The target is a PPOX class F420-dependent oxidoreductase from Streptomycetaceae.

Target sequence: MSRLTEFARRLASGPNYATIATIGKDGLPQQSVVWVKATDDGIAFSTVEGRVKHLNLLRDPRASVLIADRDNPYAYAVVRGAATMTRDGGPELIDELSHKYAGRSWLETATTPRVVVTIRAERVTEYGS

Starting minibinder: SSEKEEEIFRLGMEFAEILAKRNPKKGEKIIEAMKSLLESLKKSGMSNEEKAEAVVRAVYKHNPDPDPELEPIIDKALKL

Every structure and binding effect described here was predicted by computation, and none was measured.

## Mutant 1: Tyr60His

In the starting design, which served as the first reference, Tyr60 on binder helix 3 hydrogen-bonded to target Arg104 and lay against target Trp106, Leu107 and Glu108. The binder was modified through Tyr60His, and its predicted affinity rose.

His60 stayed against Trp106 and formed a hydrogen bond to the Leu107 backbone, while binder Arg57 moved its own bond from that backbone to the backbone of Glu108. Binder Glu53 and Ile74 gained contact with target Leu107 and Arg104, respectively. The smaller ring may have let the helix settle better against this target loop. This mutant became the reference.

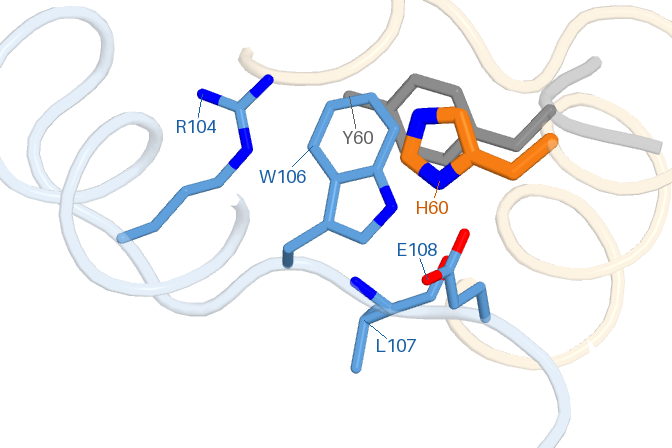
Tyr60His beside target Arg104, Trp106, Leu107 and Glu108, with the old side chain gray, the new one orange and target residues blue. Throughout, dashed lines are the polar contacts of just the one model drawn; the discussion ignores those that don't recur across predictions.

## Mutant 2: Glu71Asp+Leu78Arg

Both swaps fell on binder helix 4, where Glu71 rested on target Trp35 and formed a salt bridge with target Arg104, and Leu78 touched target Arg104 and Leu107. Once they were made, the binder was predicted to bind far more loosely.

No reliable bound structure emerged. Aspartate has less reach than glutamate, and a new arginine could repel Arg104, but neither explanation was tested separately.

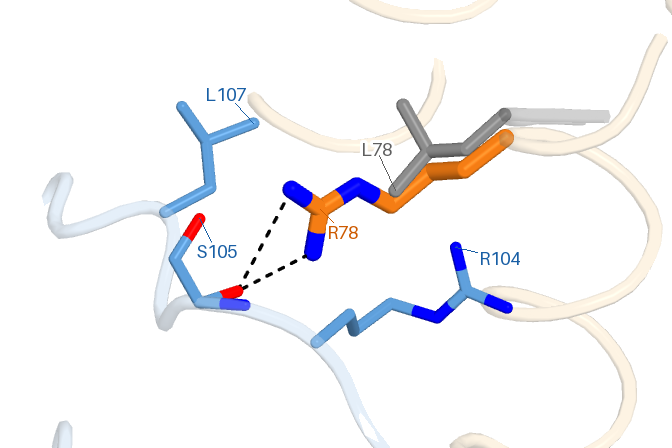
Leu78Arg near target Arg104, Ser105 and Leu107.

## Mutant 3: Glu32Lys+Glu71Asp

Glu32 on binder helix 2 had no lasting contact with the target, whereas binder Glu71 engaged target Trp35 and Arg104. Bearing Glu32Lys+Glu71Asp, the binder was expected to bind much less strongly.

Lys32 also stayed clear of the target. Asp71 only grazed Trp35 and Arg104, and binder Pro66 lost contact with target Trp106. Shortening the acid by one methylene probably cost the salt bridge, although the charge reversal at position 32 may have contributed to the decline.

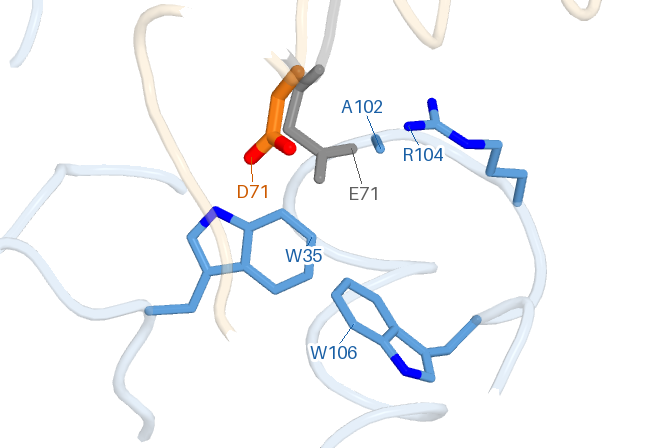
Glu71Asp with target Trp35, Ala102, Arg104 and Trp106.

## Mutant 4: Pro68Arg

Pro68, near the start of binder helix 4, sat against target Val33. With Pro68Arg, predicted binding went down.

Arg68 leaned on target Tyr17 instead. Proline often suits the first turn of a helix, so a long, flexible replacement may have given up both local rigidity and a compact nonpolar contact.

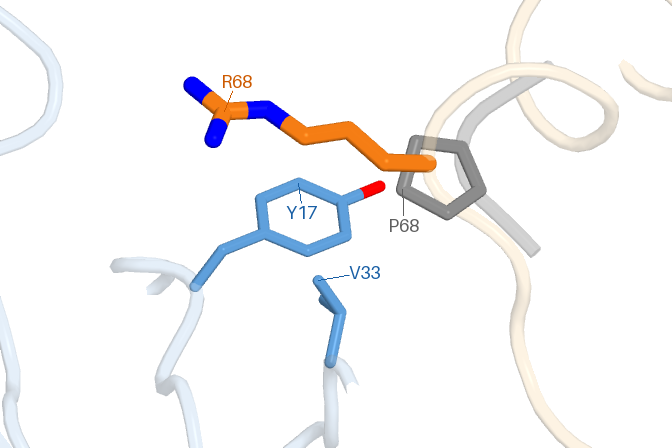
Pro68Arg beside target Tyr17 and Val33.

## Mutant 5: Asp65Leu+Leu78Ala

Asp65, in the binder loop between helices 3 and 4, hydrogen-bonded to target Thr47 and formed salt bridges with target Arg51 and Lys53. Binder Leu78 lay against target Arg104 and Leu107. The sequence containing Asp65Leu+Leu78Ala was computed to bind far more loosely.

It could not be placed on the target with confidence. Leucine cannot reproduce a carboxylate's bonds in a positively charged site, and alanine offers less packing surface than leucine, so either loss could have mattered.

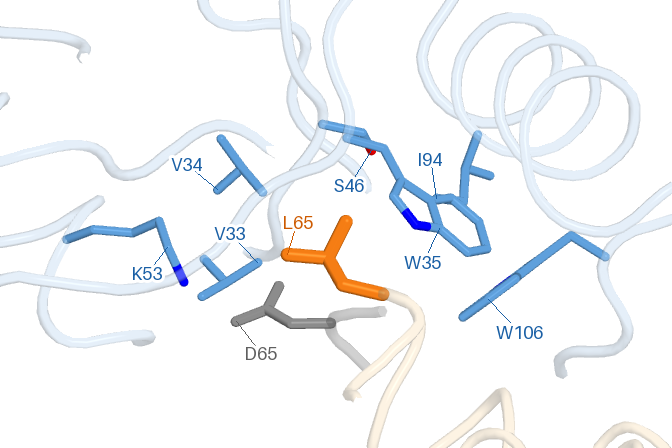
Asp65Leu laid onto the reference's pose, among target Val33, Trp35, Ser46, Lys53 and Trp106.

## Mutant 6: His60Tyr+Glu71Asp

Binder His60 touched target Trp106 and bonded to the target's Leu107 backbone, while binder Glu71 met target Trp35 and Arg104. For His60Tyr+Glu71Asp, the predicted call was reduced binding.

Tyr60 recovered its original contacts, and Asp71 hydrogen-bonded to target Tyr17 in place of its former partners. Binder Arg57 shifted its bond back to Leu107, binder Glu53 left Leu107, and binder Asp65 lost its bond to target Thr47. The drop was smaller than in mutant 3, which also carried Asp71, suggesting that the accompanying swap mattered.

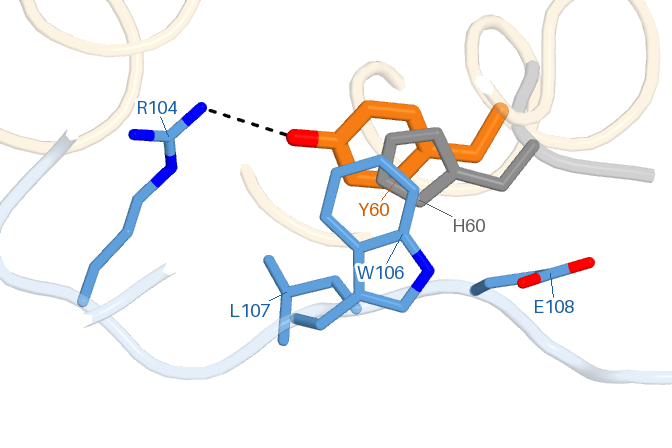
His60Tyr with target Arg104, Trp106, Leu107 and Glu108.

## Mutant 7: Arg57His+His60Val

On binder helix 3, Arg57 and His60 hydrogen-bonded to the target backbone at Glu108 and Leu107, and rested on target Leu107 and Trp106, respectively. The binder was altered through Arg57His+His60Val, and its modelled affinity fell steeply.

The prediction gave no dependable complex. Valine's side chain cannot hydrogen-bond and histidine lacks arginine's reach, so the helix may have lost its hold on the target backbone.

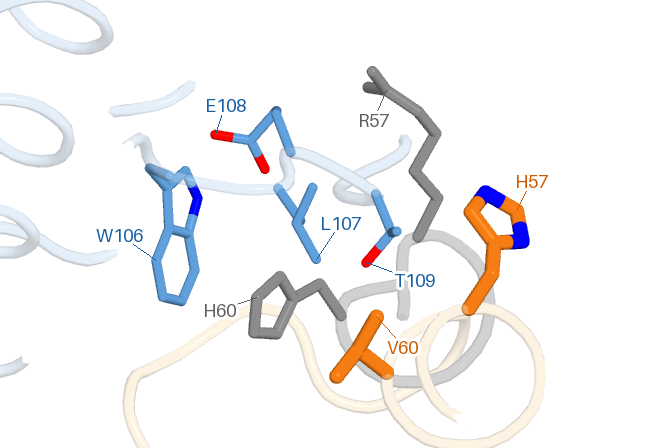
Arg57His+His60Val alongside target Trp106, Leu107, Glu108 and Thr109.

## Mutant 8: Glu39Ala+Pro72Ala

Neither Glu39 on binder helix 2 nor Pro72 on helix 4 touched the target consistently. Once both became alanine, the binder was predicted to bind more tightly.

The alanines made no regular contact either, but binder Glu71 now also lay against target Trp106. Removing the neighbouring proline may have let helix 4 present Glu71 better, though the credit could not be divided between the swaps. This mutant became the reference, with His60 retained.

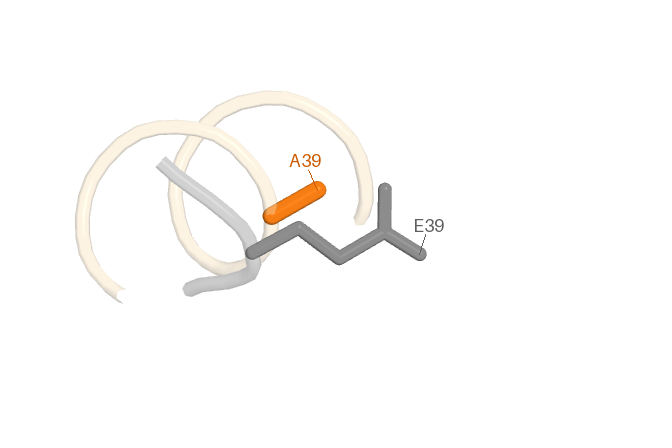
Glu39Ala, with no target residue close enough to be drawn.

## Mutant 9: Pro64Val+Glu71Ala

Pro64 in the binder loop nestled against target Val48 and Arg51, and its backbone hydrogen-bonded to target Arg114. Binder Glu71 touched target Trp35 and Trp106 and held target Arg104 by a salt bridge and a backbone hydrogen bond. Bearing Pro64Val+Glu71Ala, the binder was expected to bind far less strongly.

Its position on the target was uncertain. Alanine removed the charge that paired with Arg104, and valine may have loosened the loop as well.

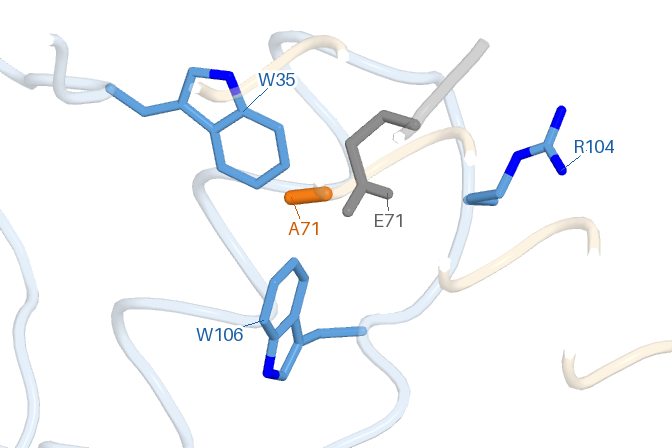
Glu71Ala beside target Trp35, Arg104 and Trp106.

## Mutant 10: His60Asn+His62Gln

On binder helix 3, His60 engaged target Trp106 and the Leu107 backbone, while His62 only brushed target Arg51. With His60Asn+His62Gln, computed binding went down.

Asn60 preserved both interactions, and Gln62 had no stable partner. The losses appeared in the binder loop, where Asp65 gave up its bond to target Thr47 and Pro66 left target Ile94 and Trp106. The histidine ring at position 60 may have helped seat that loop, but the swap at 62 could also have been responsible.

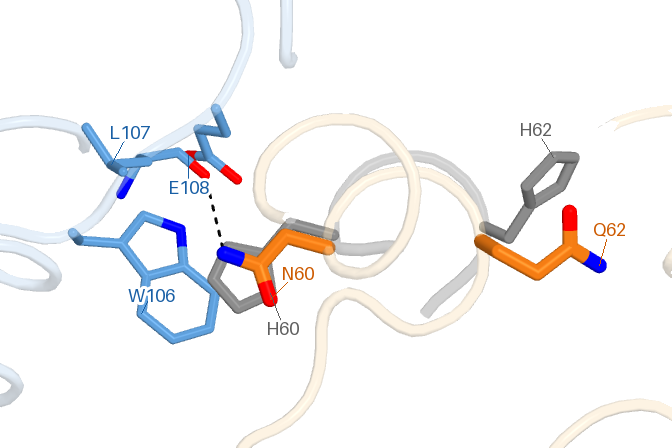
His60Asn+His62Gln with target Trp106, Leu107 and Glu108.

## Mutant 11: Arg57Glu+Pro66Ile

Binder Arg57 lay along target Leu107 and bonded to the Glu108 backbone, and binder Pro66 sat among target Trp35, Ile94 and Trp106. The sequence containing Arg57Glu+Pro66Ile was predicted to bind much more loosely.

No trustworthy binding mode was found. Glutamate cannot donate a hydrogen bond as arginine does and might be repelled by Glu108. Isoleucine, although nonpolar, lacks the ring that restrains the loop backbone.

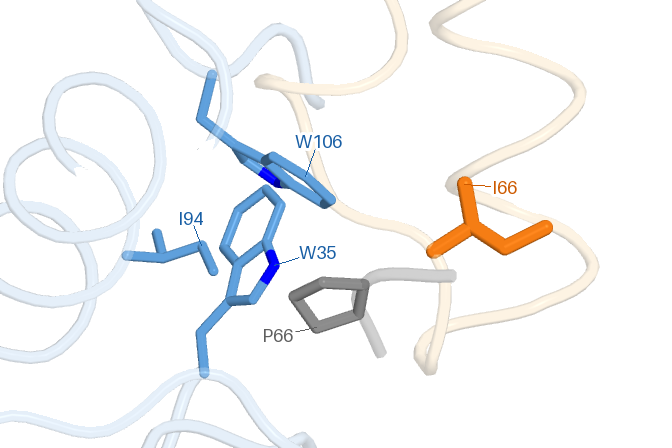
Pro66Ile laid onto the reference's pose, beside target Trp35, Ile94 and Trp106.

## Mutant 12: Pro64Glu

Binder Pro64 contacted target Val48 and Arg51 and, through its backbone, target Arg114. For Pro64Glu alone, the predicted call was greatly reduced binding.

The modelled complex was too uncertain to read contacts from. Nearby arginines might seem to invite an acid, but proline's compact shape and fixed backbone were probably worth more than the added charge. That reading also fitted the valine in mutant 9.

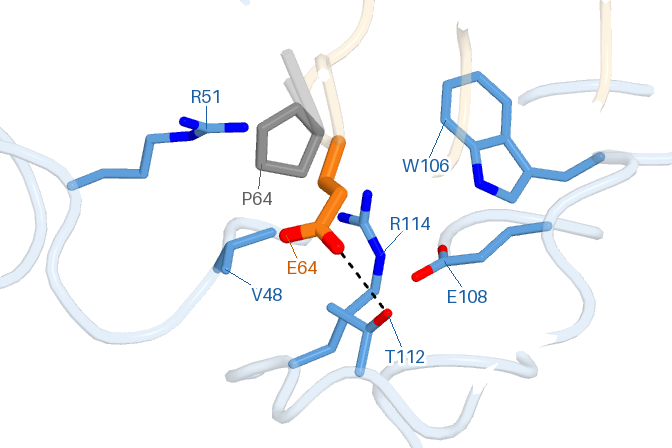
Pro64Glu among target Val48, Arg51, Trp106, Glu108 and Arg114.

## Mutant 13: Arg57Trp+Pro66Ile

Binder Arg57 engaged target Leu107 and Glu108, while binder Pro66 occupied the target's nonpolar patch of Trp35, Ile94 and Trp106. The binder was changed through Arg57Trp+Pro66Ile, and its predicted affinity fell sharply.

Again there was no convincing placement. Ile66 was shared with mutant 11 and was therefore a plausible cause, but both mutants also removed Arg57, so the two effects remained entangled.

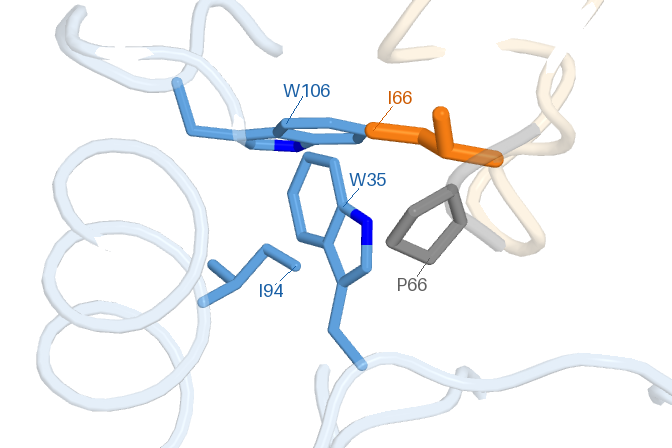
Pro66Ile superimposed on the reference's pose, with target Trp35, Ile94 and Trp106.

## Mutant 14: His60Val

This swap addressed only binder His60, which rested on target Trp106 and bonded to the Leu107 backbone. Once valine was in place, the binder was computed to bind far more loosely.

Val60 touched target Trp106 and Glu108 but made no hydrogen bond. Binder Pro66 and Glu71 both lost Trp106, and Glu71 lost its backbone bond to target Arg104. A branched nonpolar residue here apparently unsettled the wider interface, and this swap alone could have accounted for the large drop in mutant 7.

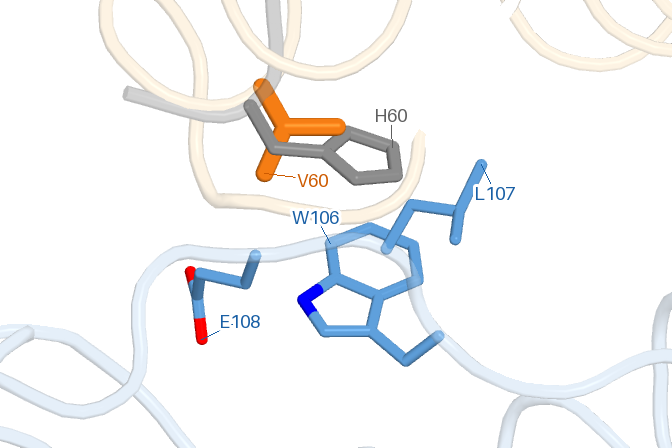
His60Val beside target Trp106, Leu107 and Glu108.

## Mutant 15: Arg57Gly+Glu71Leu

Binder Arg57 held target Leu107 and Glu108, and binder Glu71 paired with target Arg104 beside Trp35 and Trp106. Bearing Arg57Gly+Glu71Leu, the binder was predicted to bind much less strongly.

No bound arrangement could be trusted. Glycine removes the side chain and tends to destabilize a helix, while leucine cannot form a salt bridge. Either could explain the result.

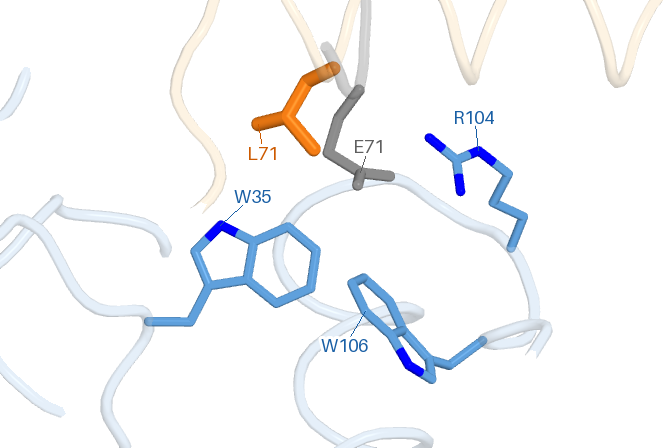
Glu71Leu laid onto the reference's pose, near target Trp35, Arg104 and Trp106.

## Mutant 16: Pro68Asp

In the current reference, binder Pro68 rested against target Tyr17. With Pro68Asp, modelled binding went down steeply.

The binder had no well-defined position on the target. A carboxylate is costly to strip of water and probably suited the aromatic surface poorly. Together with Pro68Arg, this suggested that the site preferred a compact nonpolar ring to a charge of either sign.

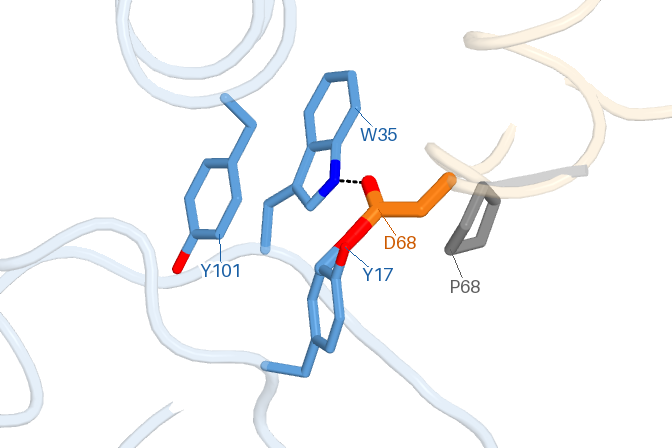
Pro68Asp with target Tyr17, Trp35 and Tyr101.

## Mutant 17: Phe15Leu+Asn63Gln

Phe15 on binder helix 1 made no sustained target contact, and Asn63 in the binder loop hydrogen-bonded to target Arg51. The sequence containing Phe15Leu+Asn63Gln was predicted to bind more tightly.

Leu15 remained outside the interface, Gln63 only grazed Arg51, and binder Leu78 regained contact with target Arg104. These contacts did not clearly explain the gain, which came despite a lost hydrogen bond, and neither swap was tried alone. Both were carried into the new reference.

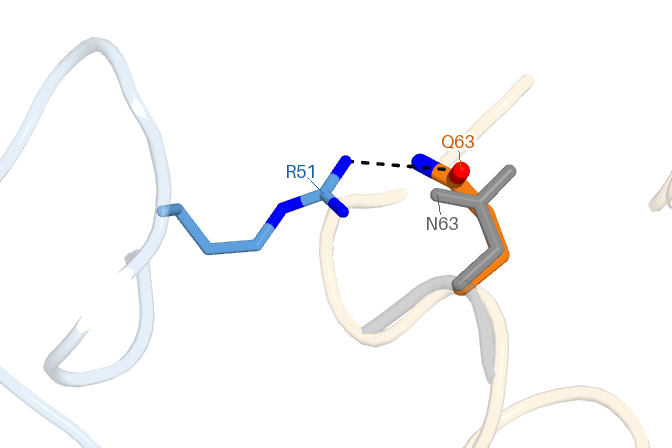
Asn63Gln beside target Arg51.

## Mutant 18: Ile74Lys+Asp75Thr

On binder helix 4, Ile74 lay against target Arg104 and Asp75 formed a salt bridge with it. For Ile74Lys+Asp75Thr, the predicted call was reduced binding.

Lys74 only skimmed target Arg104 and Trp106, and Thr75 offered Arg104 a hydrogen bond in place of the salt bridge. Elsewhere, binder His60 and Pro68 gained contact with target Leu107 and Val33, respectively, and binder Asp65 formed a salt bridge with target Arg114. Those gains were presumably outweighed by poorer packing and charge matching around Arg104.

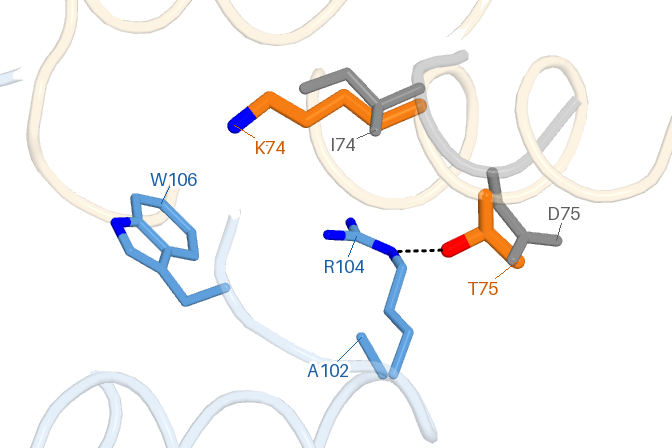
Ile74Lys+Asp75Thr near target Ala102, Arg104 and Trp106.

## Mutant 19: Glu53Tyr+Glu71Trp

Glu53 on binder helix 3 touched target Leu107, and binder Glu71 engaged target Trp35, Arg104 and Trp106. The binder was modified through Glu53Tyr+Glu71Trp, and its computed affinity fell a long way.

No reliable complex was obtained. Tryptophan removed the charge at position 71 and may have crowded the target's own tryptophans, while the part played by binder Tyr53 remained unknown.

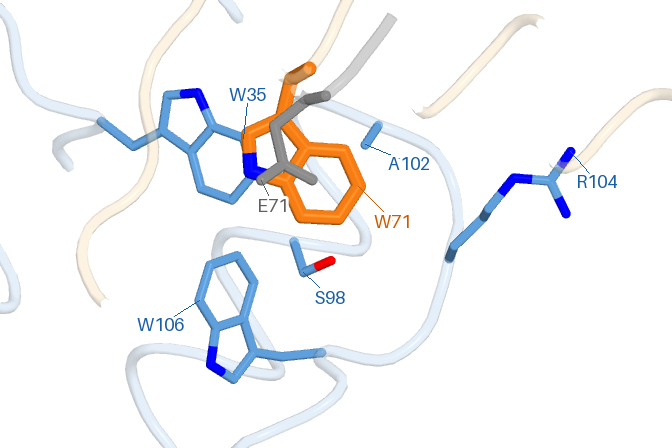
Glu71Trp among target Trp35, Ser98, Ala102, Arg104 and Trp106.

## The resulting design

The best design was mutant 17, which differed from the start by Phe15Leu+Glu39Ala+Tyr60His+Asn63Gln+Pro72Ala. It was predicted to bind far better than the starting design, and its interface was modelled with confidence.

Final sequence: SSEKEEEIFRLGMELAEILAKRNPKKGEKIIEAMKSLLASLKKSGMSNEEKAEAVVRAVHKHQPDPDPELEAIIDKALKL

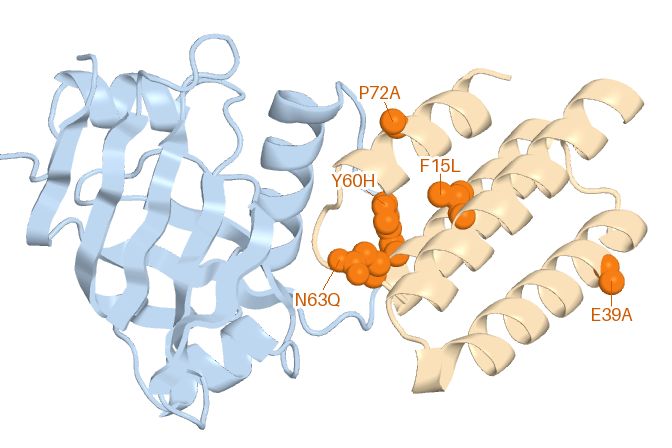
The whole final complex, with the target pale blue, the binder pale orange and the side chains that differ from the start as orange spheres.

## What the predictions favored

In the binder loop, the predictions favored an acid flanked by prolines. Pro64 met target Val48, Arg51 and Arg114, Asp65 bonded to target Thr47, Arg51 and Lys53, and Pro66 lay on target Trp35, Ile94 and Trp106. Just beyond, binder Pro68 rested on target Tyr17. Single swaps supported the prolines at 64 and 68, whereas the evidence for 65 and 66 came only from pairs.

On helix 3, they favored side chains that could both pack against the target's Trp106 to Glu108 stretch and hydrogen-bond to its backbone. Histidine did best at binder position 60, clearly ahead of tyrosine and valine. Binder Arg57 played a similar role, though it was never changed alone, and binder Glu53 and Val56 helped cover target Leu107.

On helix 4, they favored surrounding target Arg104 with the acids Glu71 and Asp75 and the nonpolar Ile74 and Leu78. Every mutant that replaced Glu71 had weaker predicted binding, although each carried a second swap.

Apart from His60, the predicted gains came from paired swaps at the edge of the interface or outside it. The changes to avoid, on these predictions, were charges in place of binder Pro64 or Pro68, valine at 60, loss of the acid at 65, a shorter or uncharged side chain at 71, and positive charges facing target Arg104.